Researcher: The target is the taurine dehydrogenase small subunit.

Target sequence: MADQNIVNEAFLDAFAEAWNRHDPDAILAMMTEDCAFLPATGPNADGARFEGQTDVRAAIETFFQNFPDASWNAPRHFIQGNRGVTEWLFKATGPNGKIETYGCDLFVFRDGKIAVKDSYRKNRVG

Starting binder sequence: SDDDELDKEFKKVIRETVKEYFGEEALEKMSEEEIKELKDFLKERLGDPSKAPKFTLYYLQQMFGK

Co-folded model of the target and the binder:
């Protein structure tokens, strides 16, 4: 089997590192041409949904503009076939102070890249 | 010019989005420079003002935490 098109934990470690470096070029290079990004918050039942390299890049750059100190800490990966999960502790500084919440990304993989990154965070109240 | 009209359209969409989702008071608190900076940010990345409402809302919801 030609396994260069199979995502593994090393790939997801590199992806998490690209997010932690705030590197949209590296992030988008690891995503498919028709990729989708669903951030954890938004006006719809699925939060929000951005599709394609251009719109996903714009959404990611918007996120980094708003949270220039954002980090996804202690990532743990689970992979089964063309699906996967990364769990992390998200830390950032928002307009009302520090943010520290557990969350995860649900992935769909295709052709050795991420086709869908669907993000969730705990709704931390109080 | 066409670029001036594009700028006006982006700014119009930004103001409409702020008013609709965050209210007139929130819009009144935004300086002309803040609106210009957001317009420049979106125009550079999107090019198409029809996409601007979605990205404006996304940007501002992250900033206002709601």
């Amino acid at each position: 089997m030609a396994d260069q098109n199979i995502v593994n934990e090393a790939f997801l470690d590199a992806f998490a590192e690209a997010w932690n470096r705030h590197d949209p070029d590296a992030i988008l290079a690891m995503m498919t041409e028709d990729c989708a990004f669903l951030p954890a918050t938004g006006p719809n039942a699925d939060g929000a949904r951005f599709e394609g390299q251009t719109d996903v890049r714009a959404a990611i750059e918007t996120f980094f503009q708003n949270f220039p100190d954002a980090s996804w800490n202690a990532p743990r990966h689970f992979i089964q076939g063309n699906r996967g999960v990364t769990e992390w502790l998200f830390k950032a500084t928002g307009p009302n102070g520090k943010i520290e919440t557990y969350g995860c990304d649900l992935f769909v993989f295709r052709d050795g890249k991420i086709a869908v990154k669907d993000s969730y965070r705990k709704n931390r109240v109080g | 010019s066409d670029d001036d009209e594009l700028d006006k359209e982006f700014k119009k969409v930004i103001r409409e989005t702020v008013k609709e989702y965050f209210g007139e008071e929130a819009l009144e608190k935004m300086s002309e420079e803040e609106i210009k900076e957001l317009k420049d940010f979106l125009k550079e990345r999107l090019g198409d003002p029809s996409k601007a409402p979605k990205f404006t809302l996304y940007y501002l919801q992250q900033m206002f935490g709601k």

Modeller: All the structures and outcomes here are computed predictions, not measurements.

Researcher: The first trial is F55Y/Q62K, in the binder's fourth helix. What happens?

Modeller: F55 rests against target F50, D55, A58 and A59, while Q62 touches target F63, N66 and F67 and hydrogen-bonds to N66. The variant scores far below the start, which remains the working design. No reliable pose emerges. Burying a new hydroxyl or charge may be costly, but the two effects cannot be separated.

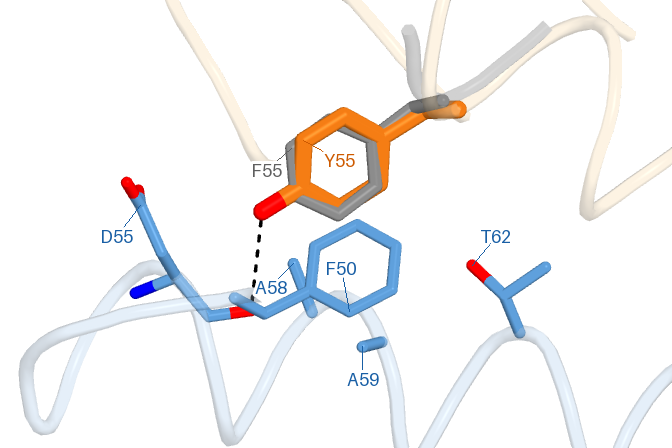
Binder F55Y beside target F50, D55, A58 and A59, with the old side chain gray, the new one orange and target residues blue. In every panel, a dashed line is a polar contact in that particular model; the description keeps to bonds found in a majority of the models.

Researcher: What about K11D/K54P?

Modeller: K11, in the first helix, has no lasting target contact. K54, in the fourth, touches target F50 and hydrogen-bonds to the backbone of target R49. The pair scores below the working design. Proline keeps the F50 contact but loses that bond, and some packing against target F63 and N66 disappears, making K54P the likelier cause.

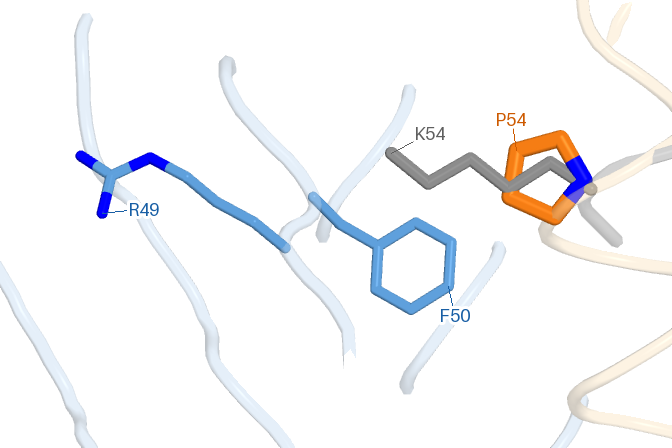
Binder K54P with target R49 and F50.

Researcher: And K51E alone?

Modeller: K51, in the fourth helix, forms a salt bridge with target D55. Reversing its charge scores below the working design. The pose is uncertain, but repulsion between two acidic side chains is a plausible reason.

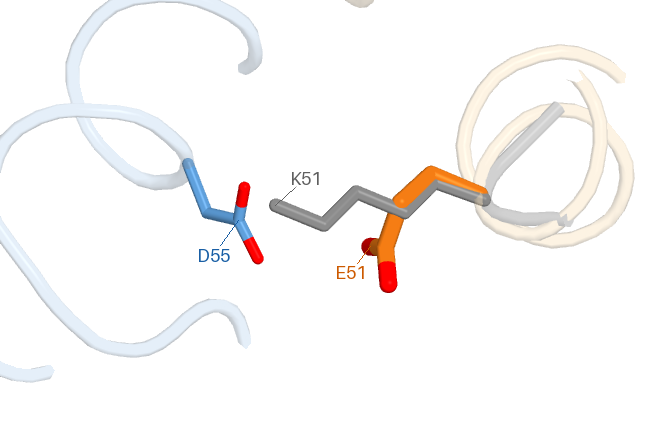
Binder K51E with target D55.

Researcher: How does L57P/Y59L/F64Q fare?

Modeller: Along the fourth helix, L57 touches target P43, Y59 meets target T62 and N66, and F64 grazes target P95 and N96. This trial scores below the working design, with no dependable placement. Proline may disrupt the helix, though either other mutation could contribute.

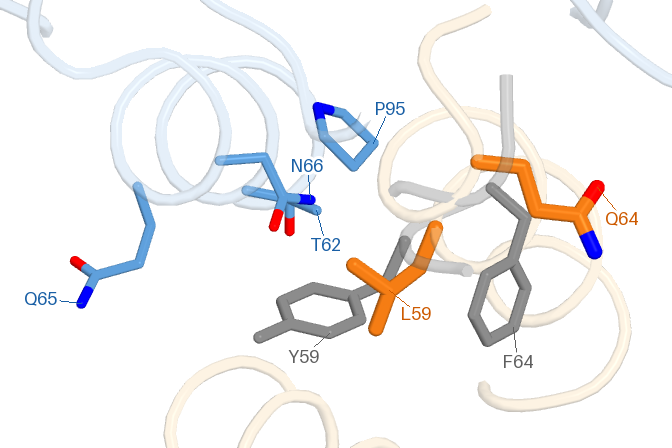
Binder Y59L/F64Q with target T62, Q65, N66 and P95.

Researcher: What does F41V do in the third helix?

Modeller: F41 lies against target T62 and Q65. Valine scores far below the working design and leaves the pose unresolved. It is probably too short to cover the surface the ring reaches.

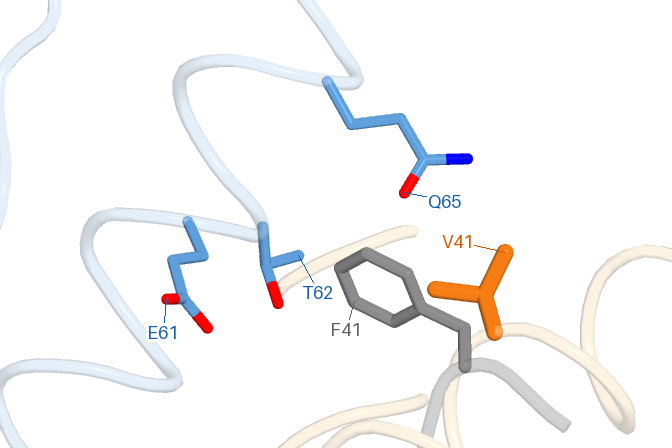
Binder F41V with target E61, T62 and Q65.

Researcher: And F41Y/R45L/Y58R?

Modeller: Besides that ring, this changes its helix neighbour R45, which pairs with target E61, and fourth-helix Y58, which sits against target P39, F50, A59 and T62. It scores far below the working design, without a trustworthy pose. Losing a salt bridge and putting a charge into a largely nonpolar patch could both hurt.

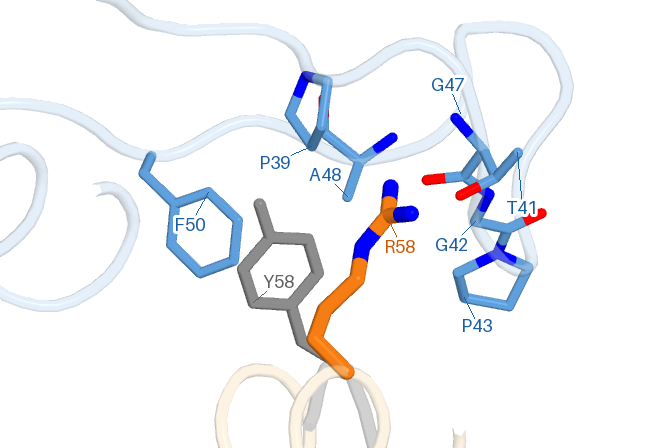
Binder Y58R, overlaid on the earlier design's pose, with target P39, T41, P43 and F50.

Researcher: What if the combination is F41Y/F55V?

Modeller: F41 covers target T62 and Q65, and F55 the patch around target F50 and A58. The result scores far below the working design, and its placement is unclear. Valine may underfill that patch, but the tyrosine's added hydroxyl could also matter.

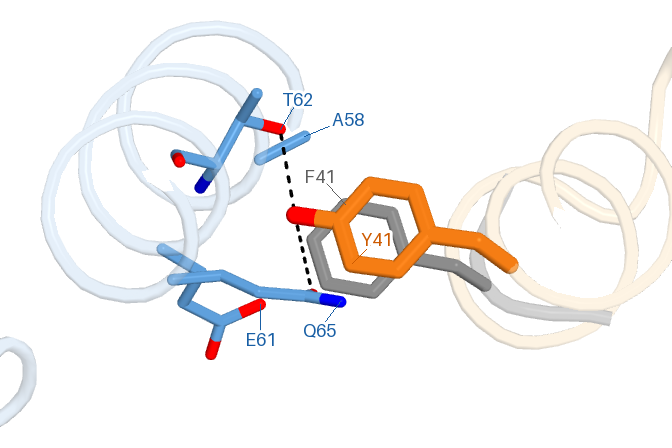
Binder F41Y with target A58, E61, T62 and Q65.

Researcher: How about K54M/Q62K?

Modeller: K54 bonds to the target's R49 backbone, and Q62 to target N66. The variant scores below the working design. M54 touches target P43 and F50, while K62 reaches target P95 and bonds to the N66 backbone. Binder Y58 and Q61 gain contacts, but binder Y59 and M63 stop packing against N66. Those losses, with the missing R49 bond, may outweigh the gains.

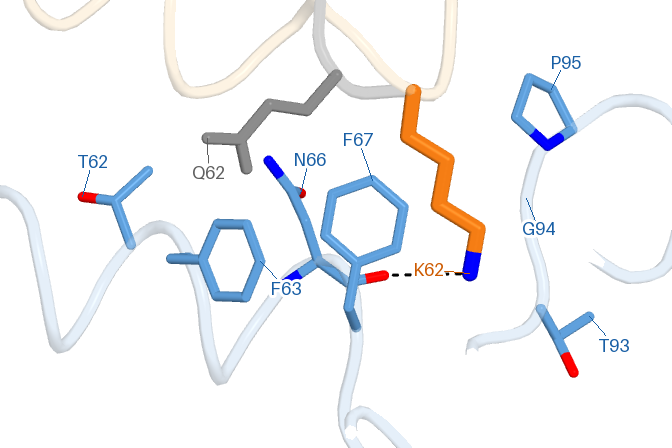
Binder Q62K with target F63, N66, F67 and P95.

Researcher: What comes of E28K, in the second helix?

Modeller: E28 has no persistent contact with the target. The mutation scores about level with the working design and is not kept. Lysine finds no partner either, which probably explains the indifference.

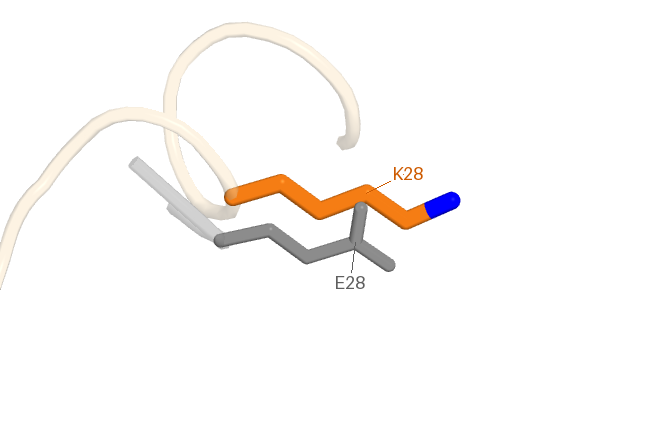
Binder E28K, with no target residue near enough to draw.

Researcher: And F41R/L57I/F64R?

Modeller: F41 meets target T62 and Q65, L57 meets target P43, and F64 only brushes target P95 and N96. Together the mutations score below the working design, with no settled pose. Arginine may be a poor substitute for the ring at 41, although this trial does not isolate it.

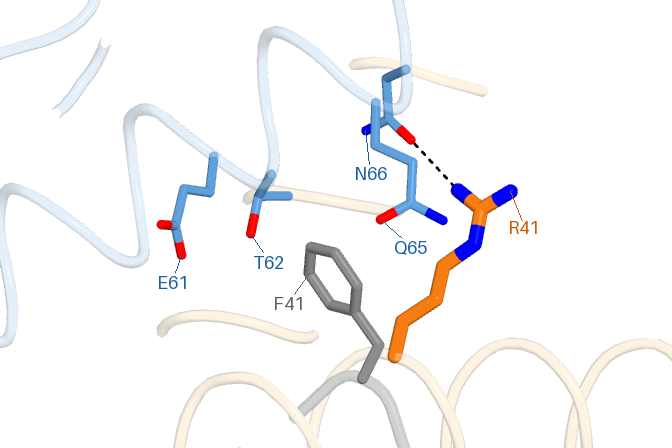
Binder F41R with target E61, T62, Q65 and N66.

Researcher: What happens with F55L/Q62V?

Modeller: F55 touches target F50, D55, A58 and A59, and Q62 touches target F63, N66 and F67. This pair scores above the working design and replaces it. L55 contacts target F50, A58 and T62, and V62 contacts target N66, F67 and P95. Binder Q61 gains a hydrogen bond to target T41, while binder Y59 and M63 lose packing against N66. Valine may suit the nonpolar rings of F67 and P95, but neither mutation can be credited alone.

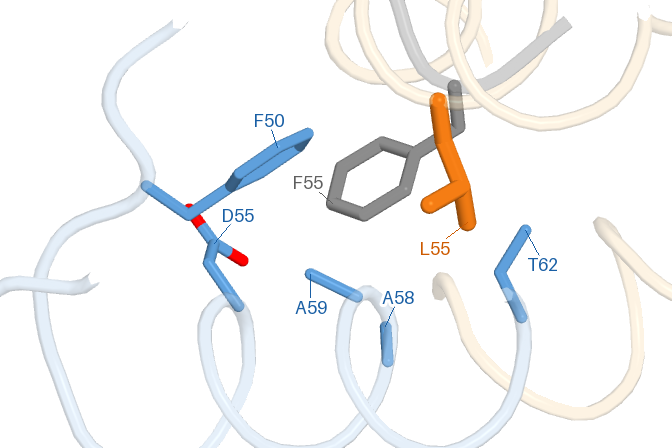
Binder F55L with target F50, D55, A58, A59 and T62.

Researcher: From there, what does R45M/K51V/Y59F do?

Modeller: R45 and K51 form salt bridges with target E61 and D55, respectively. Y59 touches target T62 and bonds through its own backbone to target N66. The trial scores far below the working design and yields no reliable complex. Removing both salt bridges is a likely cause, with the lost hydroxyl's part unknown.

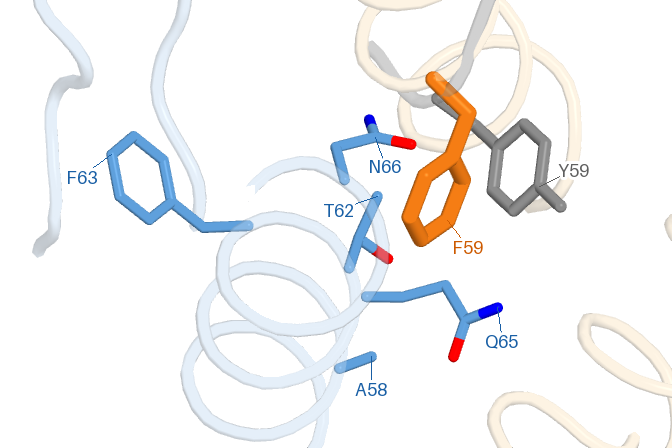
Binder Y59F, overlaid on the earlier design's pose, with target T62, Q65 and N66.

Researcher: And K51M/V62A?

Modeller: K51 pairs with target D55, and V62 nestles against target N66, F67 and P95. The variant scores far below the working design, its pose uncertain. Methionine has no charge and alanine offers little surface, so both sites probably suffer.

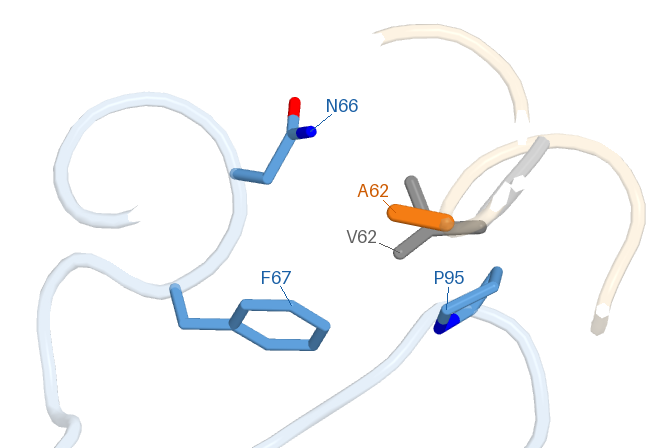
Binder V62A with target N66, F67 and P95.

Researcher: What about L57I by itself?

Modeller: L57 leans on target P43. Isoleucine scores above the working design and is carried forward. It touches the same proline, so the contacts do not explain the gain, though its different branching may fit more snugly. Its earlier appearance with two arginines shows how a combination can hide a useful mutation.

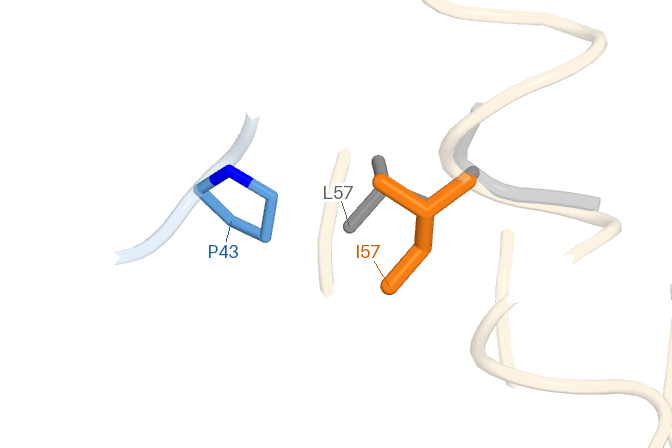
Binder L57I with target P43.

Researcher: How does K51R compare?

Modeller: K51 both packs against target D55 and pairs with its charge. Arginine scores roughly even with the working design, so lysine stays. The salt bridge survives, and binder Q61 adds a bond to the backbone of target G42. Positive charge seems to matter more here than which residue supplies it.

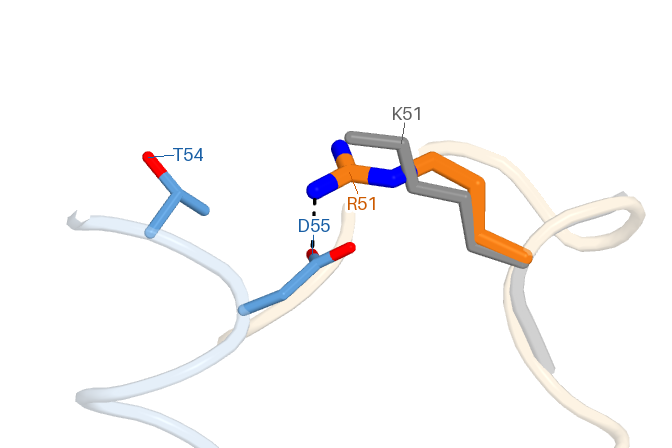
Binder K51R with target T54 and D55.

Researcher: And L55F/Y58F/Y59K?

Modeller: L55 touches target F50, A58 and T62; Y58 touches target P39, F50, A59, T62 and F63; and Y59 meets target T62 and N66. The combination scores above the working design and takes its place. F55 again covers target F50, D55, A58 and A59, F58 keeps the tyrosine's contacts, and binder F41 now also reaches target E61. K59 retains the old contacts and adds hydrogen bonds to target Q65 and N66. Those bonds may help, as may the restored ring.

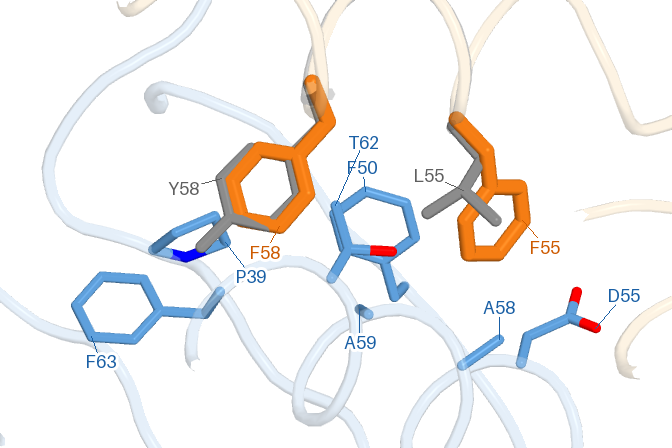
Binder L55F/Y58F with target P39, F50, D55, A58, A59, T62 and F63.

Researcher: What does the reversal F58Y show?

Modeller: F58 sits among target P39, F50, A59, T62 and F63. Tyrosine scores about the same, and the working design keeps phenylalanine. Only the F63 contact drops away. Either ring appears to serve, suggesting that the previous gain comes from L55F, Y59K or both.

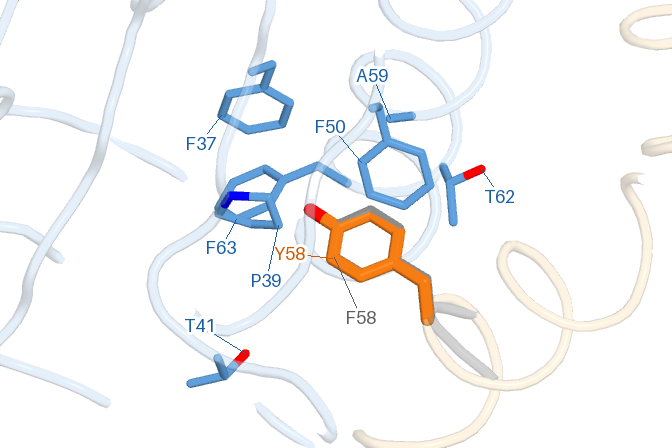
Binder F58Y with target P39, F50, A59, T62 and F63.

Researcher: How about F41I/L46F/F55A?

Modeller: F41 spans target E61, T62 and Q65. L46, also in the third helix, skims target D55 and A58, part of the patch F55 covers. This scores far below the working design, with no credible pose. Removing two rings probably leaves gaps, and the larger residue at 46 may crowd its neighbours.

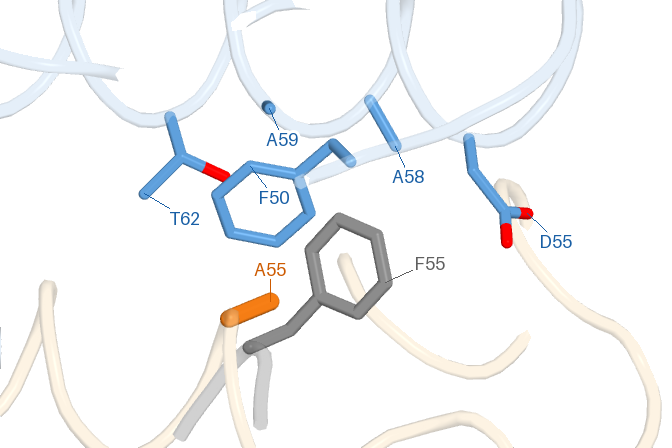
Binder F55A, overlaid on the earlier design's pose, with target F50, D55, A58 and A59.

Researcher: And K59Q?

Modeller: K59 touches target T62 and hydrogen-bonds to target Q65 and N66. Glutamine scores far below the working design. It keeps the T62 contact, the Q65 bond and its backbone bond to N66, but loses the side-chain bond to N66 and the positive charge. Either loss could matter, though the earlier tyrosine lacks both too, so the contacts do not fully explain so large a drop.

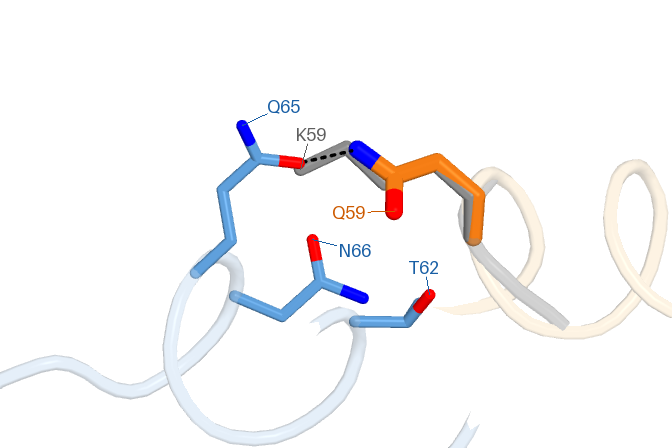
Binder K59Q with target T62, Q65 and N66.

Researcher: Which design is best overall?

Modeller: The one carrying L57I/Y58F/Y59K/Q62V, with F55 restored. It scores far above the start, and its interface is predicted with confidence.

Its sequence: SDDDELDKEFKKVIRETVKEYFGEEALEKMSEEEIKELKDFLKERLGDPSKAPKFTIFKLQVMFGK

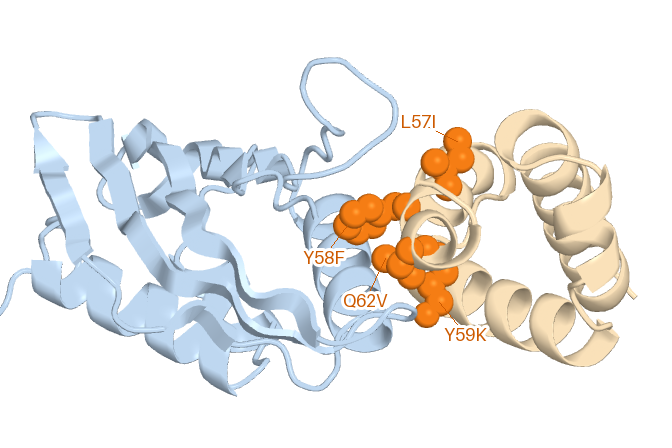
The whole final complex, with the target pale blue, the binder pale orange and side chains that differ from the start as orange spheres.

Researcher: What does this target want from a binder?

Modeller: The predictions favor a nonpolar face on the binder's fourth helix. That means phenylalanine or tyrosine at 58 and phenylalanine, or perhaps leucine, at 55, both against target F50 and the adjacent helix. Isoleucine at 57 suits target P43, and valine at 62 appears to suit target F67 and P95. From the third helix, phenylalanine at 41 covers target E61, T62 and Q65.

Around that face, they favor lysine or arginine at binder 51 for target D55, and lysine at binder 59 for target Q65 and N66. The best design also pairs binder R45 with target E61, binder K54 with the target's R49 backbone, and binder Q61 with target T41, although no trial isolates these.

They disfavor valine at binder 41, a negative charge at 51 and glutamine at 59. On the weaker evidence of combined mutations, they also argue against small side chains at 55, arginine at 58, lysine or alanine at 62, and proline in the fourth helix.